Designing a minibinder against a pentapeptide repeat protein

The target, a pentapeptide repeat-containing protein from Gammaproteobacteria, possibly one domain of it: MLIGTGFSTVEALDIRDLEILAASGACTSCNLIRADLSGADLAGSDLNKVSLIGANLTKANLKGANLNWAVLRMATLRGSDLSNGRLIRVNLRNADLTGANLSGTDLFGAYLRDSNLTGANLQNANMTGVILTGAVFCGTIMPDGTTNNSDC

The starting design, a helical minibinder of 91 residues: QNLLDLSDEDFETAVDLNVQDIGSFLEFIKEQNSEVAKEVEKFQAKHDDILDNPGLSKEEIVKILEEGKKLVEKLKKTHPESAQEYEDRSQ

Backbone model:
Amino acid sequence: MLIGTGFSTVEALDIRDLEILAASGACTSCNLIRADLSGADLAGSDLNKVSLIGANLTKANLKGANLNWAVLRMATLRGSDLSNGRLIRVNLRNADLTGANLSGTDLFGAYLRDSNLTGANLQNANMTGVILTGAVFCGTIMPDGTTNNSDC
Amino acid sequence: QNLLDLSDEDFETAVDLNVQDIGSFLEFIKEQNSEVAKEVEKFQAKHDDILDNPGLSKEEIVKILEEGKKLVEKLKKTHPESAQEYEDRSQ
């Protein structure tokens, strides 16, 4: 990694908030907009009210994380593990959840409008009060364990 | 009307948050109280896709959001136990 080629400016913003998260396992109300967190180990992290708008969380481990009231609008969560997470009132509008593990999540009141749930696993998720307008269901495991292929 | 004073970007964000607030409550109360489903669904069908409808002015969007807020307040008054449960579970 070369210093002075412009990389430090981009990395300084992401690195500062990411360093807080890495040091404490918490980043409540943090601004992680467009952060590259692909493959990150965030299991059990406290991310309450975090902004992850447009962030890359591809294959991130978020098992058991607290994302209550977090904003993940337009985030990429392809193949991520969110299982048993707390996602109460999370905003996932336009998020890519392709192949994500959402099993056992609490999604009460979550906003999933226009999200891509292709291949996602929602088994045992609490989806009470969820907004699903325009969400894509293809190969999606629903809370009762059945497969939804309505948008294939 | 604070929403109409916002920049276009802040307006869209505020609309997004208000749609989530109104919509999640209406989905919850409809799921818990089948007797209100017809009224809730009438509102939902009338105002589907306000975020993606280029024919709506900002003023029209705000009017729709105020109509939704009035429906929410009405249902909170007629169904206070469900309203309390929604609040408790949103914590």
């Amino acid at each position: 990694m070369l210093i002075g080629t412009g990389f430090s400016t981009v990395e300084a913003l992401d690195i500062r908030d990411l360093e807080i998260l890495a040091a404490s396992g918490a980043c409540t109300s943090c601004n992680l907009i467009r952060a590259d967190l692909s493959g990150a180990d965030l299991a059990g992290s406290d991310l309450n009210k975090v902004s992850l708008i447009g962030a890359n969380l591809t294959k991130a481990n978020l098992k058991g994380a607290n994302l209550n009231w977090a904003v993940l609008r337009m985030a990429t969560l392809r193949g991520s593990d969110l299982s048993n997470g707390r996602l109460i009132r999370v905003n996932l509008r336009n998020a890519d959840l392709t192949g994500a593990n959402l099993s056992g999540t609490d999604l009460f009141g979550a906003y999933l409008r226009d999200s891509n749930l292709t291949g996602a696993n929602l088994q045992n998720a609490n989806m009470t009060g969820v907004i699903l307008t325009g969400a894509v269901f293809c190969g999606t495991i629903m809370p009762d364990g059945t497969t939804n292929n309505s948008d294939c | 009307q604070n929403l109409l004073d916002l920049s276009d970007e802040d307006f869209e964000t505020a609309v997004d948050l208000n749609v989530q607030d109104i919509g999640s409550f209406l989905e919850f109360i409809k799921e818990q109280n089948s007797e209100v489903a017809k009224e809730v669904e009438k509102f939902q069908a009338k105002h589907d896709d306000i975020l993606d409808n280029p024919g709506l002015s900002k003023e029209e969007i705000v009017k729709i959001l105020e109509e939704g807020k009035k429906l929410v307040e009405k249902l909170k008054k007629t169904h206070p136990e469900s309203a309390q449960e929604y609040e408790d579970r949103s914590q």

The site lay across the target's loops, where the positive charges of Arg73, Arg89, Arg93 and Arg113 sat among the rings of Trp69, Phe108 and Tyr111 and the exposed backbone of Gly109 and Gly129. The binder laid its first helix across this surface, with helices 2 and 4 alongside. Every structure and binding effect described here came from computation, not experiment. Each mutant was compared with the baseline, the best design up to that point.

The first mutant changed glycine 23 to methionine in helix 1 and aspartate 48 to glutamate in helix 2. The old residues only grazed the target's Ile131 and Thr133, respectively. Predicted binding was stronger, and this became the baseline. Met23 packed against Ile131, and Glu48 made a backbone hydrogen bond with the target's Arg113. The binder's Glu27 also settled onto Ile131, while a hydrogen bond to the target's Gly109 backbone passed from Gln20 to Ser24. Covering a hydrophobic side chain probably helped, though either substitution could have contributed.

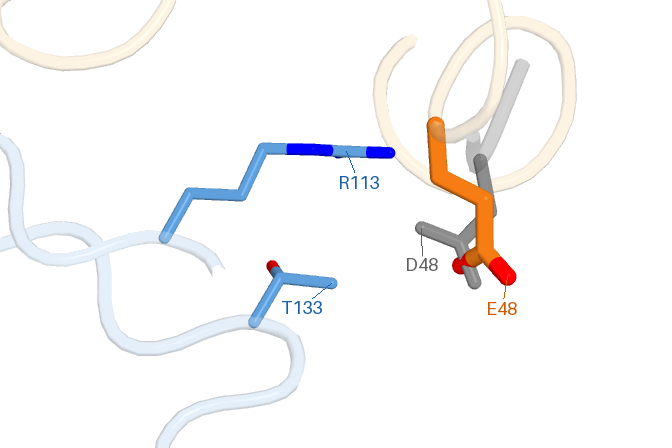
Aspartate 48 to glutamate near the target's Arg113 and Thr133, with the old side chain gray, the new one orange and target residues blue. Dashes in these pictures mark polar contacts in a single prediction; a bond that most other predictions lack is treated as absent in the text.

Next came serine 24 to glutamate and glutamine 44 to phenylalanine. Ser24 sat against the target's Gly109 and hydrogen-bonded to its backbone, while Gln44 brushed Ile131. Predicted affinity was far lower, and the binder had no reliable placement. A serine so close to the target's main chain may have left no room for glutamate, although the phenylalanine could also have interfered.

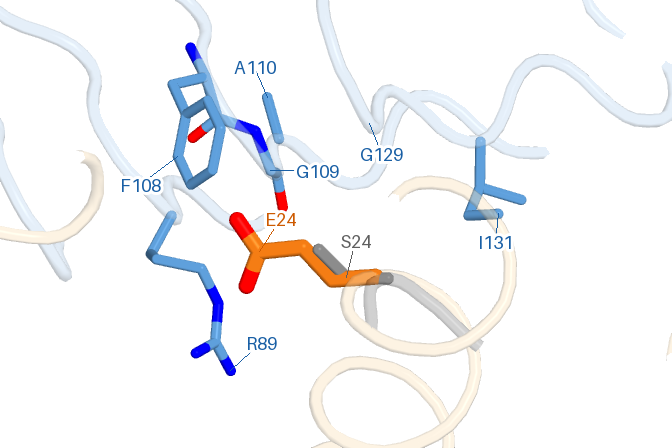
Serine 24 to glutamate, overlaid on the earlier pose, with the target's Arg89, Phe108 and Gly109.

In helix 2, aspartate 49 to serine was paired with leucine 51 to phenylalanine. Asp49 hardly reached the target's Arg113, and Leu51 rested on its Arg93 and Tyr111. The pair was predicted to strengthen binding and was carried forward. Ser49 made no lasting contact, but Phe51 lay against Arg93 and Arg113, plausibly because an aromatic face suits the flat, charged ends of arginines. The binder's Glu48 also gained packing and a hydrogen bond at the target's Thr133, and Asp52 no longer sat close to the like charge of the target's Asp114.

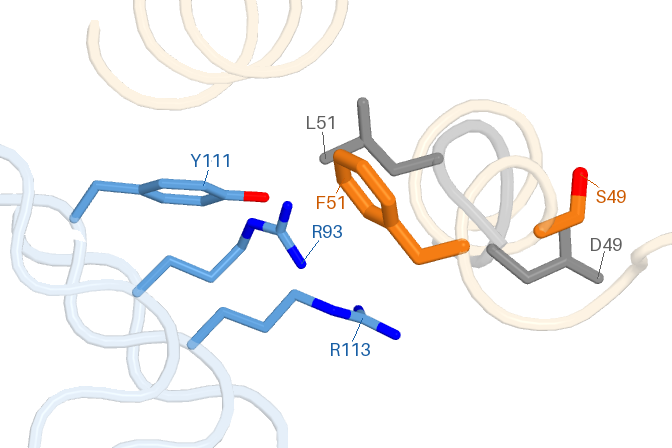
Leucine 51 to phenylalanine and aspartate 49 to serine, with the target's Arg93, Tyr111 and Arg113.

Another mutant combined glutamate 9 to arginine with glutamate 48 to glutamine. Glu9 had no regular partner, whereas Glu48 now formed a salt bridge with the target's Arg113 besides holding Thr133. The result was a large predicted loss. Gln48 kept none of those contacts, and Arg9 came close to the target's Arg34. Both substitutions made the binder more positive against an arginine-rich surface, so both may have cost something.

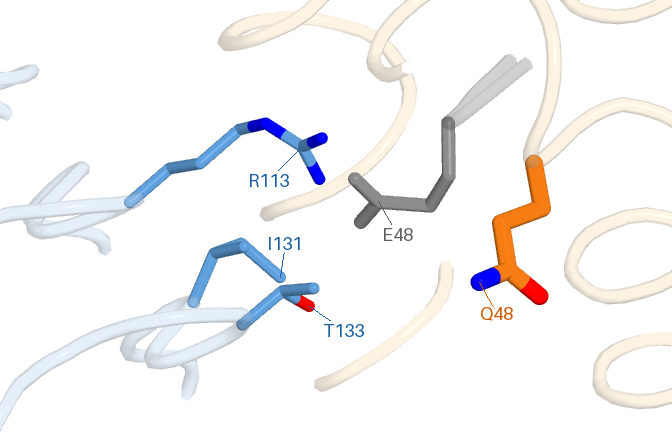
Glutamate 48 to glutamine, with the target's Arg113, Ile131 and Thr133.

Aspartate 10 to tyrosine and aspartate 52 to phenylalanine exchanged acids for rings. Asp10 made no consistent contact, and Asp52 formed a salt bridge with the target's Arg113. Predicted binding was weaker. Neither ring found a partner, leaving the missing salt bridge as the likeliest cause.

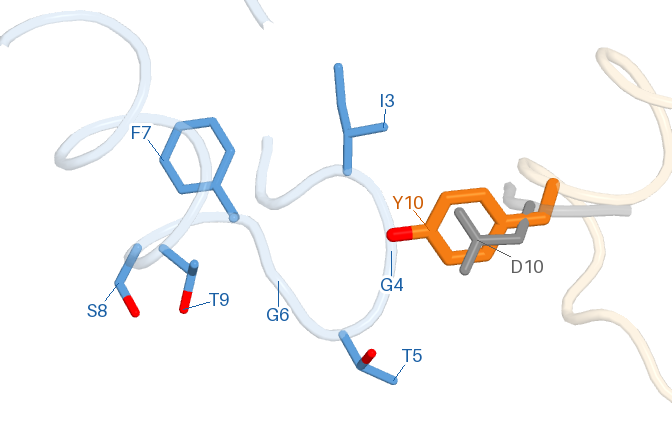
Aspartate 10 to tyrosine, with the target's stretch from Ile3 to Thr9.

Glutamate 48 to aspartate was then tried with lysine 69 to threonine. Glu48 engaged the target's Arg113 and Thr133, while Lys69, in helix 3, had no steady contact. Predicted affinity was essentially unchanged, and the baseline stayed. Asp48 kept the salt bridge but let go of Thr133, and Thr69 remained uninvolved. This suggested that charge mattered more than length at position 48.

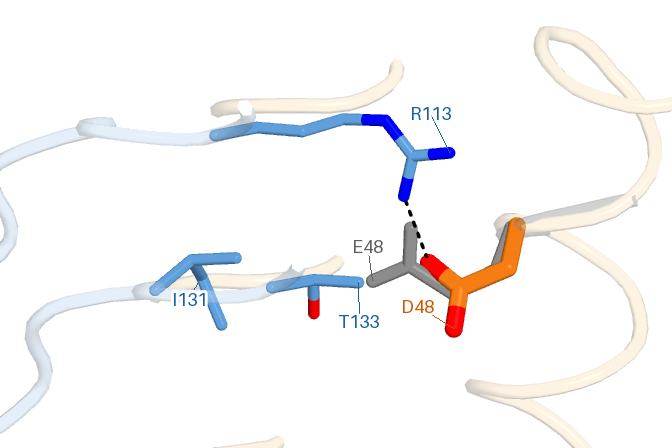
Glutamate 48 to aspartate, with the target's Arg113, Ile131 and Thr133.

Back in helix 1, the substitutions were glutamate 27 to leucine and glutamate 31 to tyrosine. Glu27 lay over the target's Gly129 and Ile131, and Glu31 hydrogen-bonded to the Gly129 backbone. Together they were predicted to destabilize the complex greatly. Leu27 retained only Ile131, Tyr31 made no stable contact, and the binder's Asp16 lost its hydrogen bond to the target's Asn91. The exposed backbone at Gly129 apparently needed a well-placed polar partner more than extra hydrophobic surface.

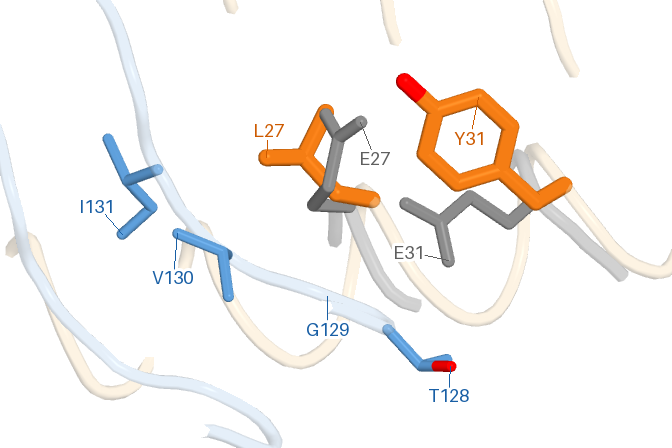
Glutamate 27 to leucine and glutamate 31 to tyrosine, with the target's Thr128, Gly129, Val130 and Ile131.

Serine 24 to tryptophan came together with glutamate 48 to glutamine, altering the residue against the target's Gly109 and the acid that held Arg113 and Thr133. Predicted binding was much weaker. No dependable pose emerged, whereas the earlier Gln48 mutant had still found one. With both larger replacements for Ser24 ending this way, crowding seemed likely, though neither was tested alone.

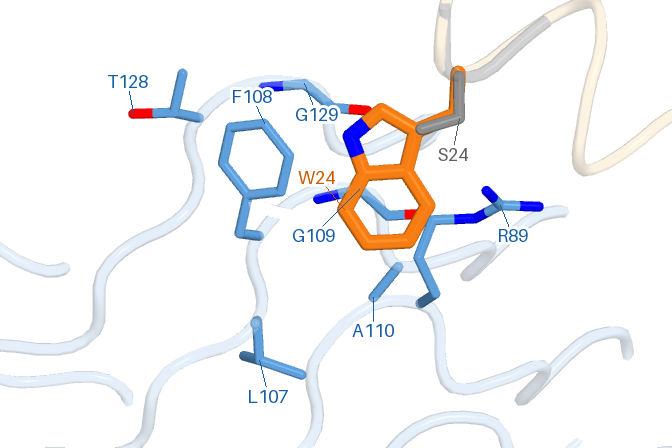
Serine 24 to tryptophan, overlaid on the earlier pose, with the target's Arg89, Phe108, Gly109 and Gly129.

The next pair was glutamine 1 to aspartate and glutamine 20 to histidine. Gln1 had no fixed partner. Gln20 hydrogen-bonded to the target's Asn91 and the backbone of Arg89 and Val90, and leaned on Asn91 and Tyr111. A predicted gain made this the new baseline. His20 packed against all of those residues and hydrogen-bonded to Arg89 and the Gly109 backbone, while the binder's Asp16 added packing on the target's Arg73. Asp1 stayed unengaged, so the likelier explanation was histidine's ring, which could fill space while still making polar bonds.

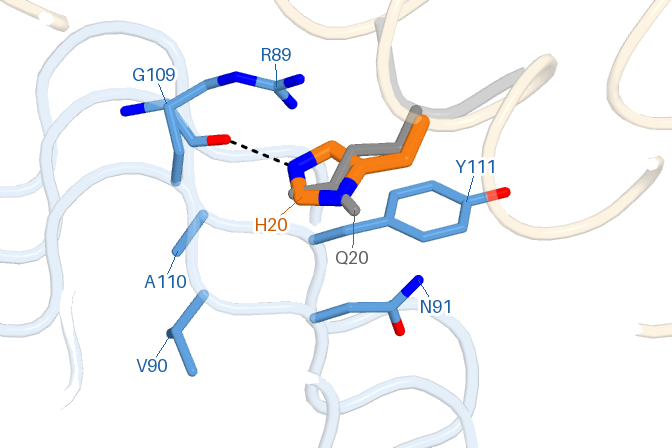
Glutamine 20 to histidine, with the target's Arg89, Val90, Asn91, Gly109 and Tyr111.

Aspartate 16 to phenylalanine was combined with methionine 23 to phenylalanine. Asp16 formed salt bridges with the target's Arg73 and Arg93 and a hydrogen bond with Asn91, and Met23 covered Ile131. Predicted affinity fell sharply, and the model could not place the binder with confidence. Phenylalanine could replace none of the aspartate's polar bonds, a plausible cause, though a rigid ring at 23 may also have fitted poorly.

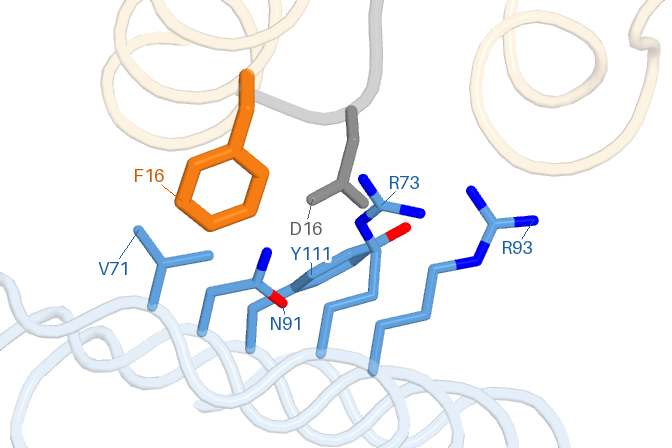
Aspartate 16 to phenylalanine, with the target's Arg73, Asn91 and Arg93.

Methionine 23 to glycine removed a side chain from the target's Ile131, while isoleucine 29 to leucine altered a residue with no regular target contact. This was predicted to weaken binding. Gly23 scarcely reached Ile131, and Leu29 made no contact. The binder's Glu27 also left Ile131, and Thr13 and Asp16 lost a hydrogen bond and packing, respectively, at the target's Arg73. The reversal supported the idea that methionine had contributed to the first mutant's predicted gain.

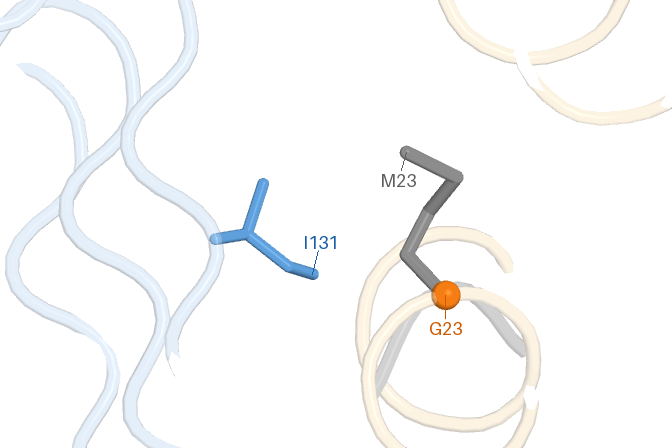
Methionine 23 to glycine, with the target's Ile131.

Glutamate 27 to methionine and glutamate 31 to glutamine revisited the packing on the target's Gly129 and Ile131 and the hydrogen bond to the Gly129 backbone. Predicted affinity was lower. Gln31 preserved that bond, but Met27 only skimmed the surface. In helix 2, Asp52 lost its salt bridge to the target's Arg113 and Glu48 its packing on Thr133. Keeping the backbone bond may explain why the predicted loss was milder than with leucine and tyrosine.

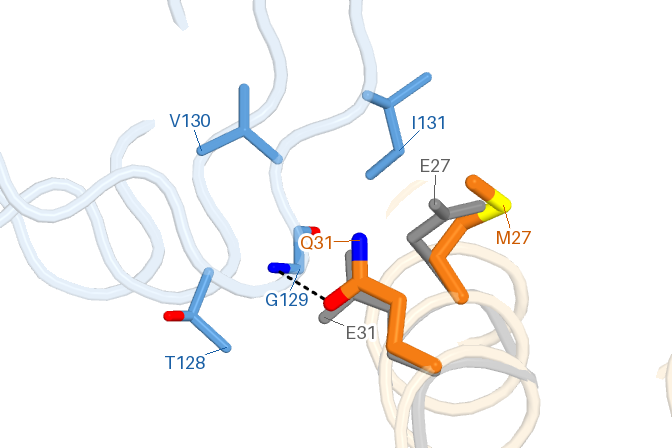
Glutamate 27 to methionine and glutamate 31 to glutamine, with the target's Thr128, Gly129, Val130 and Ile131.

Glutamate 31 to tyrosine returned alongside glutamate 48 to arginine. Glu31 bonded to the target's Gly129 backbone, and Glu48 packed on Arg113 and Thr133, hydrogen-bonding to the latter. A large predicted loss followed. Tyr31 again found no partner, Arg48 made only glancing contact with Arg113, and the binder's Glu27 slipped off the target's Ile131. Repulsion between the arginines probably compounded the missing hydrogen bonds.

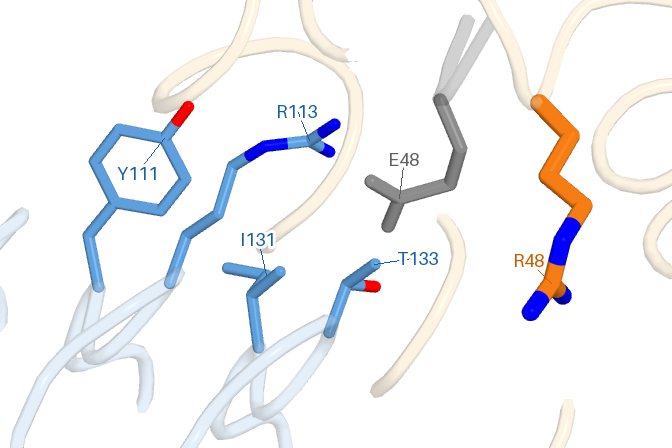
Glutamate 48 to arginine, with the target's Tyr111, Arg113, Ile131 and Thr133.

Aspartate 52 to arginine was tested with arginine 89 to glutamine, in the binder's helix 4. Asp52 paired with the target's Arg113, and the binder's Arg89 rested on the target's Phe108. The complex was predicted to be much less stable. Gln89 still packed on Phe108, but Arg52 put a positive charge beside Arg113. The pose shifted, and the binder's Glu27 and Glu48 lost packing on Ile131 and Thr133, respectively. Turning an attraction into a repulsion was the more probable cause.

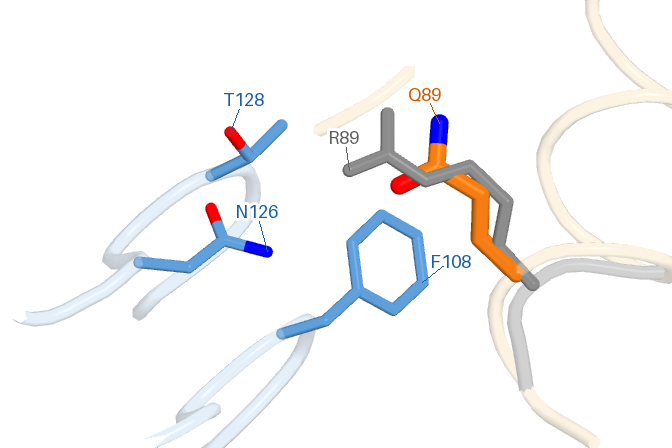
The binder's arginine 89 to glutamine, with the target's Phe108, Asn126 and Thr128.

Aspartate 21 to isoleucine and phenylalanine 28 to glutamate both lay in helix 1. Asp21 formed a salt bridge with the target's Arg89, and Phe28 packed against its Phe108 and Thr128. Predicted binding was far weaker, with no trustworthy pose. A hydrophobic residue would have faced a charge and a charge an aromatic patch, and either mismatch might have sufficed.

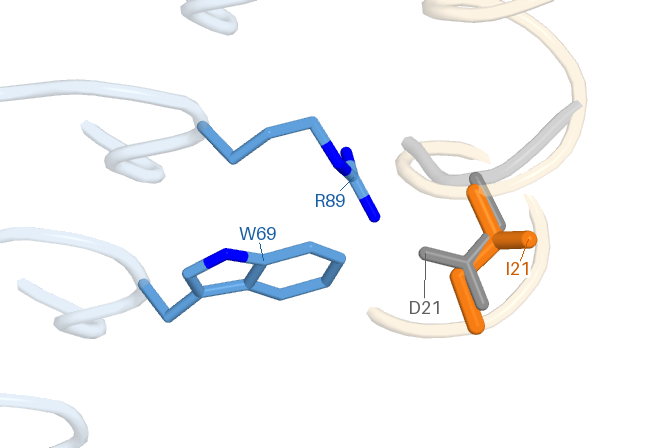
Aspartate 21 to isoleucine, overlaid on the earlier pose, with the target's Trp69 and Arg89.

Glutamate 27 to phenylalanine and glutamate 48 to isoleucine replaced the acid over the target's Gly129 and Ile131 and the one at Arg113 and Thr133. They were predicted to weaken binding greatly. Like leucine, Phe27 held only Ile131, while Ile48 lost Thr133 and hardly met Arg113. The binder's Ser24 gained packing on the target's Arg89, but this apparently could not offset the lost contacts and charges.

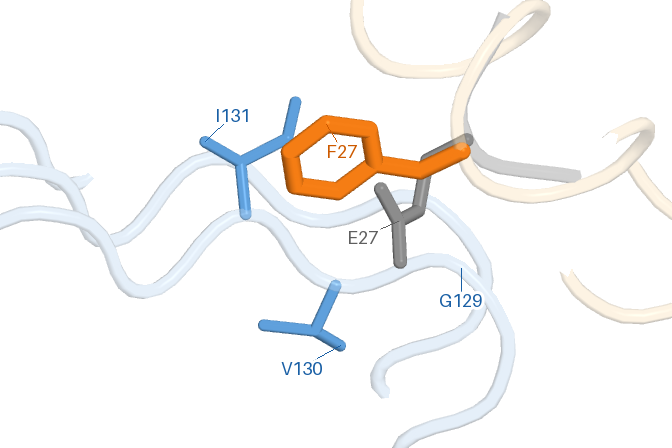
Glutamate 27 to phenylalanine, with the target's Gly129, Val130 and Ile131.

Histidine 20 to threonine went with phenylalanine 51 to serine. His20 nestled among the target's Arg89, Val90, Asn91, Gly109 and Tyr111, and Phe51 covered Arg93 and Arg113. Predicted affinity was much lower. Thr20 still packed on Arg89 and Tyr111 and hydrogen-bonded to Asn91, but Ser51 merely brushed Arg93. The binder's Asp16 lost its bonds to Asn91 and Arg93, Thr13 traded the target's Arg73 for the target's Ser51, and Glu9 reached its Asn31 and Ile33. The smaller side chains seemed to leave helix 1 less well seated.

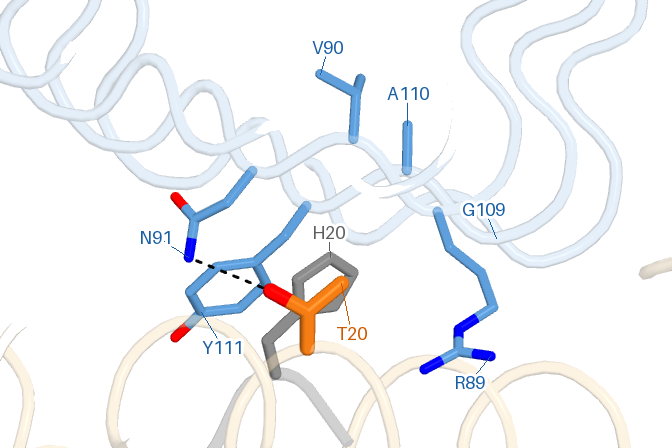
Histidine 20 to threonine, with the target's Arg89, Val90, Asn91, Gly109 and Tyr111.

Glutamate 27 to arginine and glutamate 48 to lysine reversed the charges that lay against the target's Gly129 and Ile131 and against its Arg113 and Thr133. The predicted loss was large, and the binder's position became uncertain. Repulsion from the target's arginines was a reasonable explanation, consistent with the earlier Arg48 mutant.

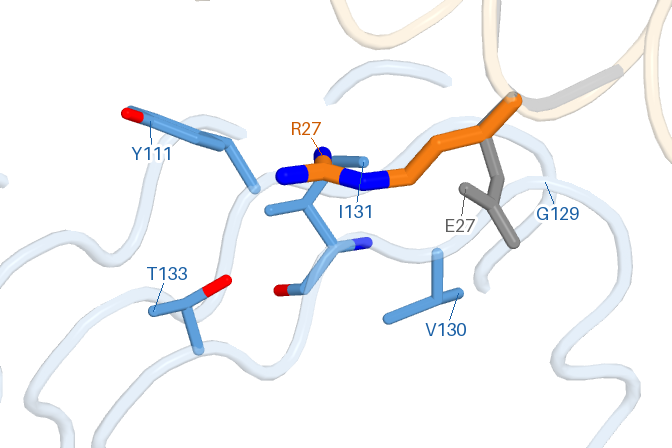
Glutamate 27 to arginine, overlaid on the earlier pose, with the target's Tyr111, Gly129, Ile131 and Thr133.

The best design overall carried Asp1, His20, Met23, Glu48, Ser49 and Phe51. Its interface was modelled with confidence, and its predicted binding was far stronger than the starting design's.

Its sequence was: DNLLDLSDEDFETAVDLNVHDIMSFLEFIKEQNSEVAKEVEKFQAKHESIFDNPGLSKEEIVKILEEGKKLVEKLKKTHPESAQEYEDRSQ

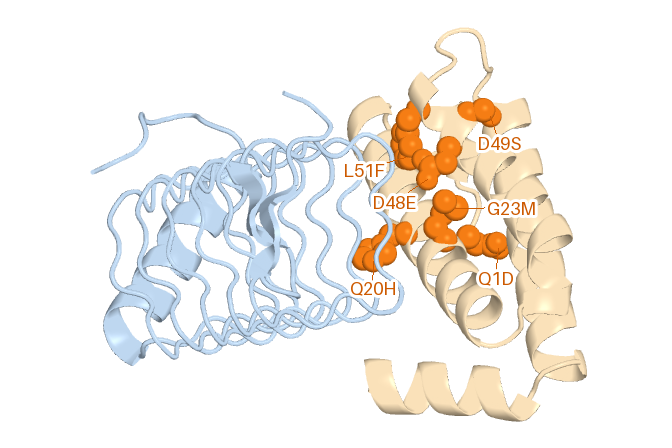
The final complex, with the target pale blue, the binder pale orange and side chains that differ from the start as orange spheres.

The predictions favored a binder that met this target's arginines with acids: Asp16 at Arg73 and Arg93, Asp21 at Arg89, and Asp52 with either acid at position 48 near Arg113. Between these, they favored histidine at 20 beside the target's Asn91 and Tyr111, methionine at 23 over Ile131, and phenylalanine at 28 on Phe108 and at 51 across Arg93 and Arg113. Against the target's backbone they preferred a small serine at 24, glutamate at 27, and a side chain at 31 able to hydrogen-bond to Gly129. Because substitutions came in pairs, each preference remained an inference. The changes to avoid, by these predictions, were positive charges near the arginines, hydrophobic replacements for the interface acids, bulk at 24, and smaller residues at 20, 23 and 51.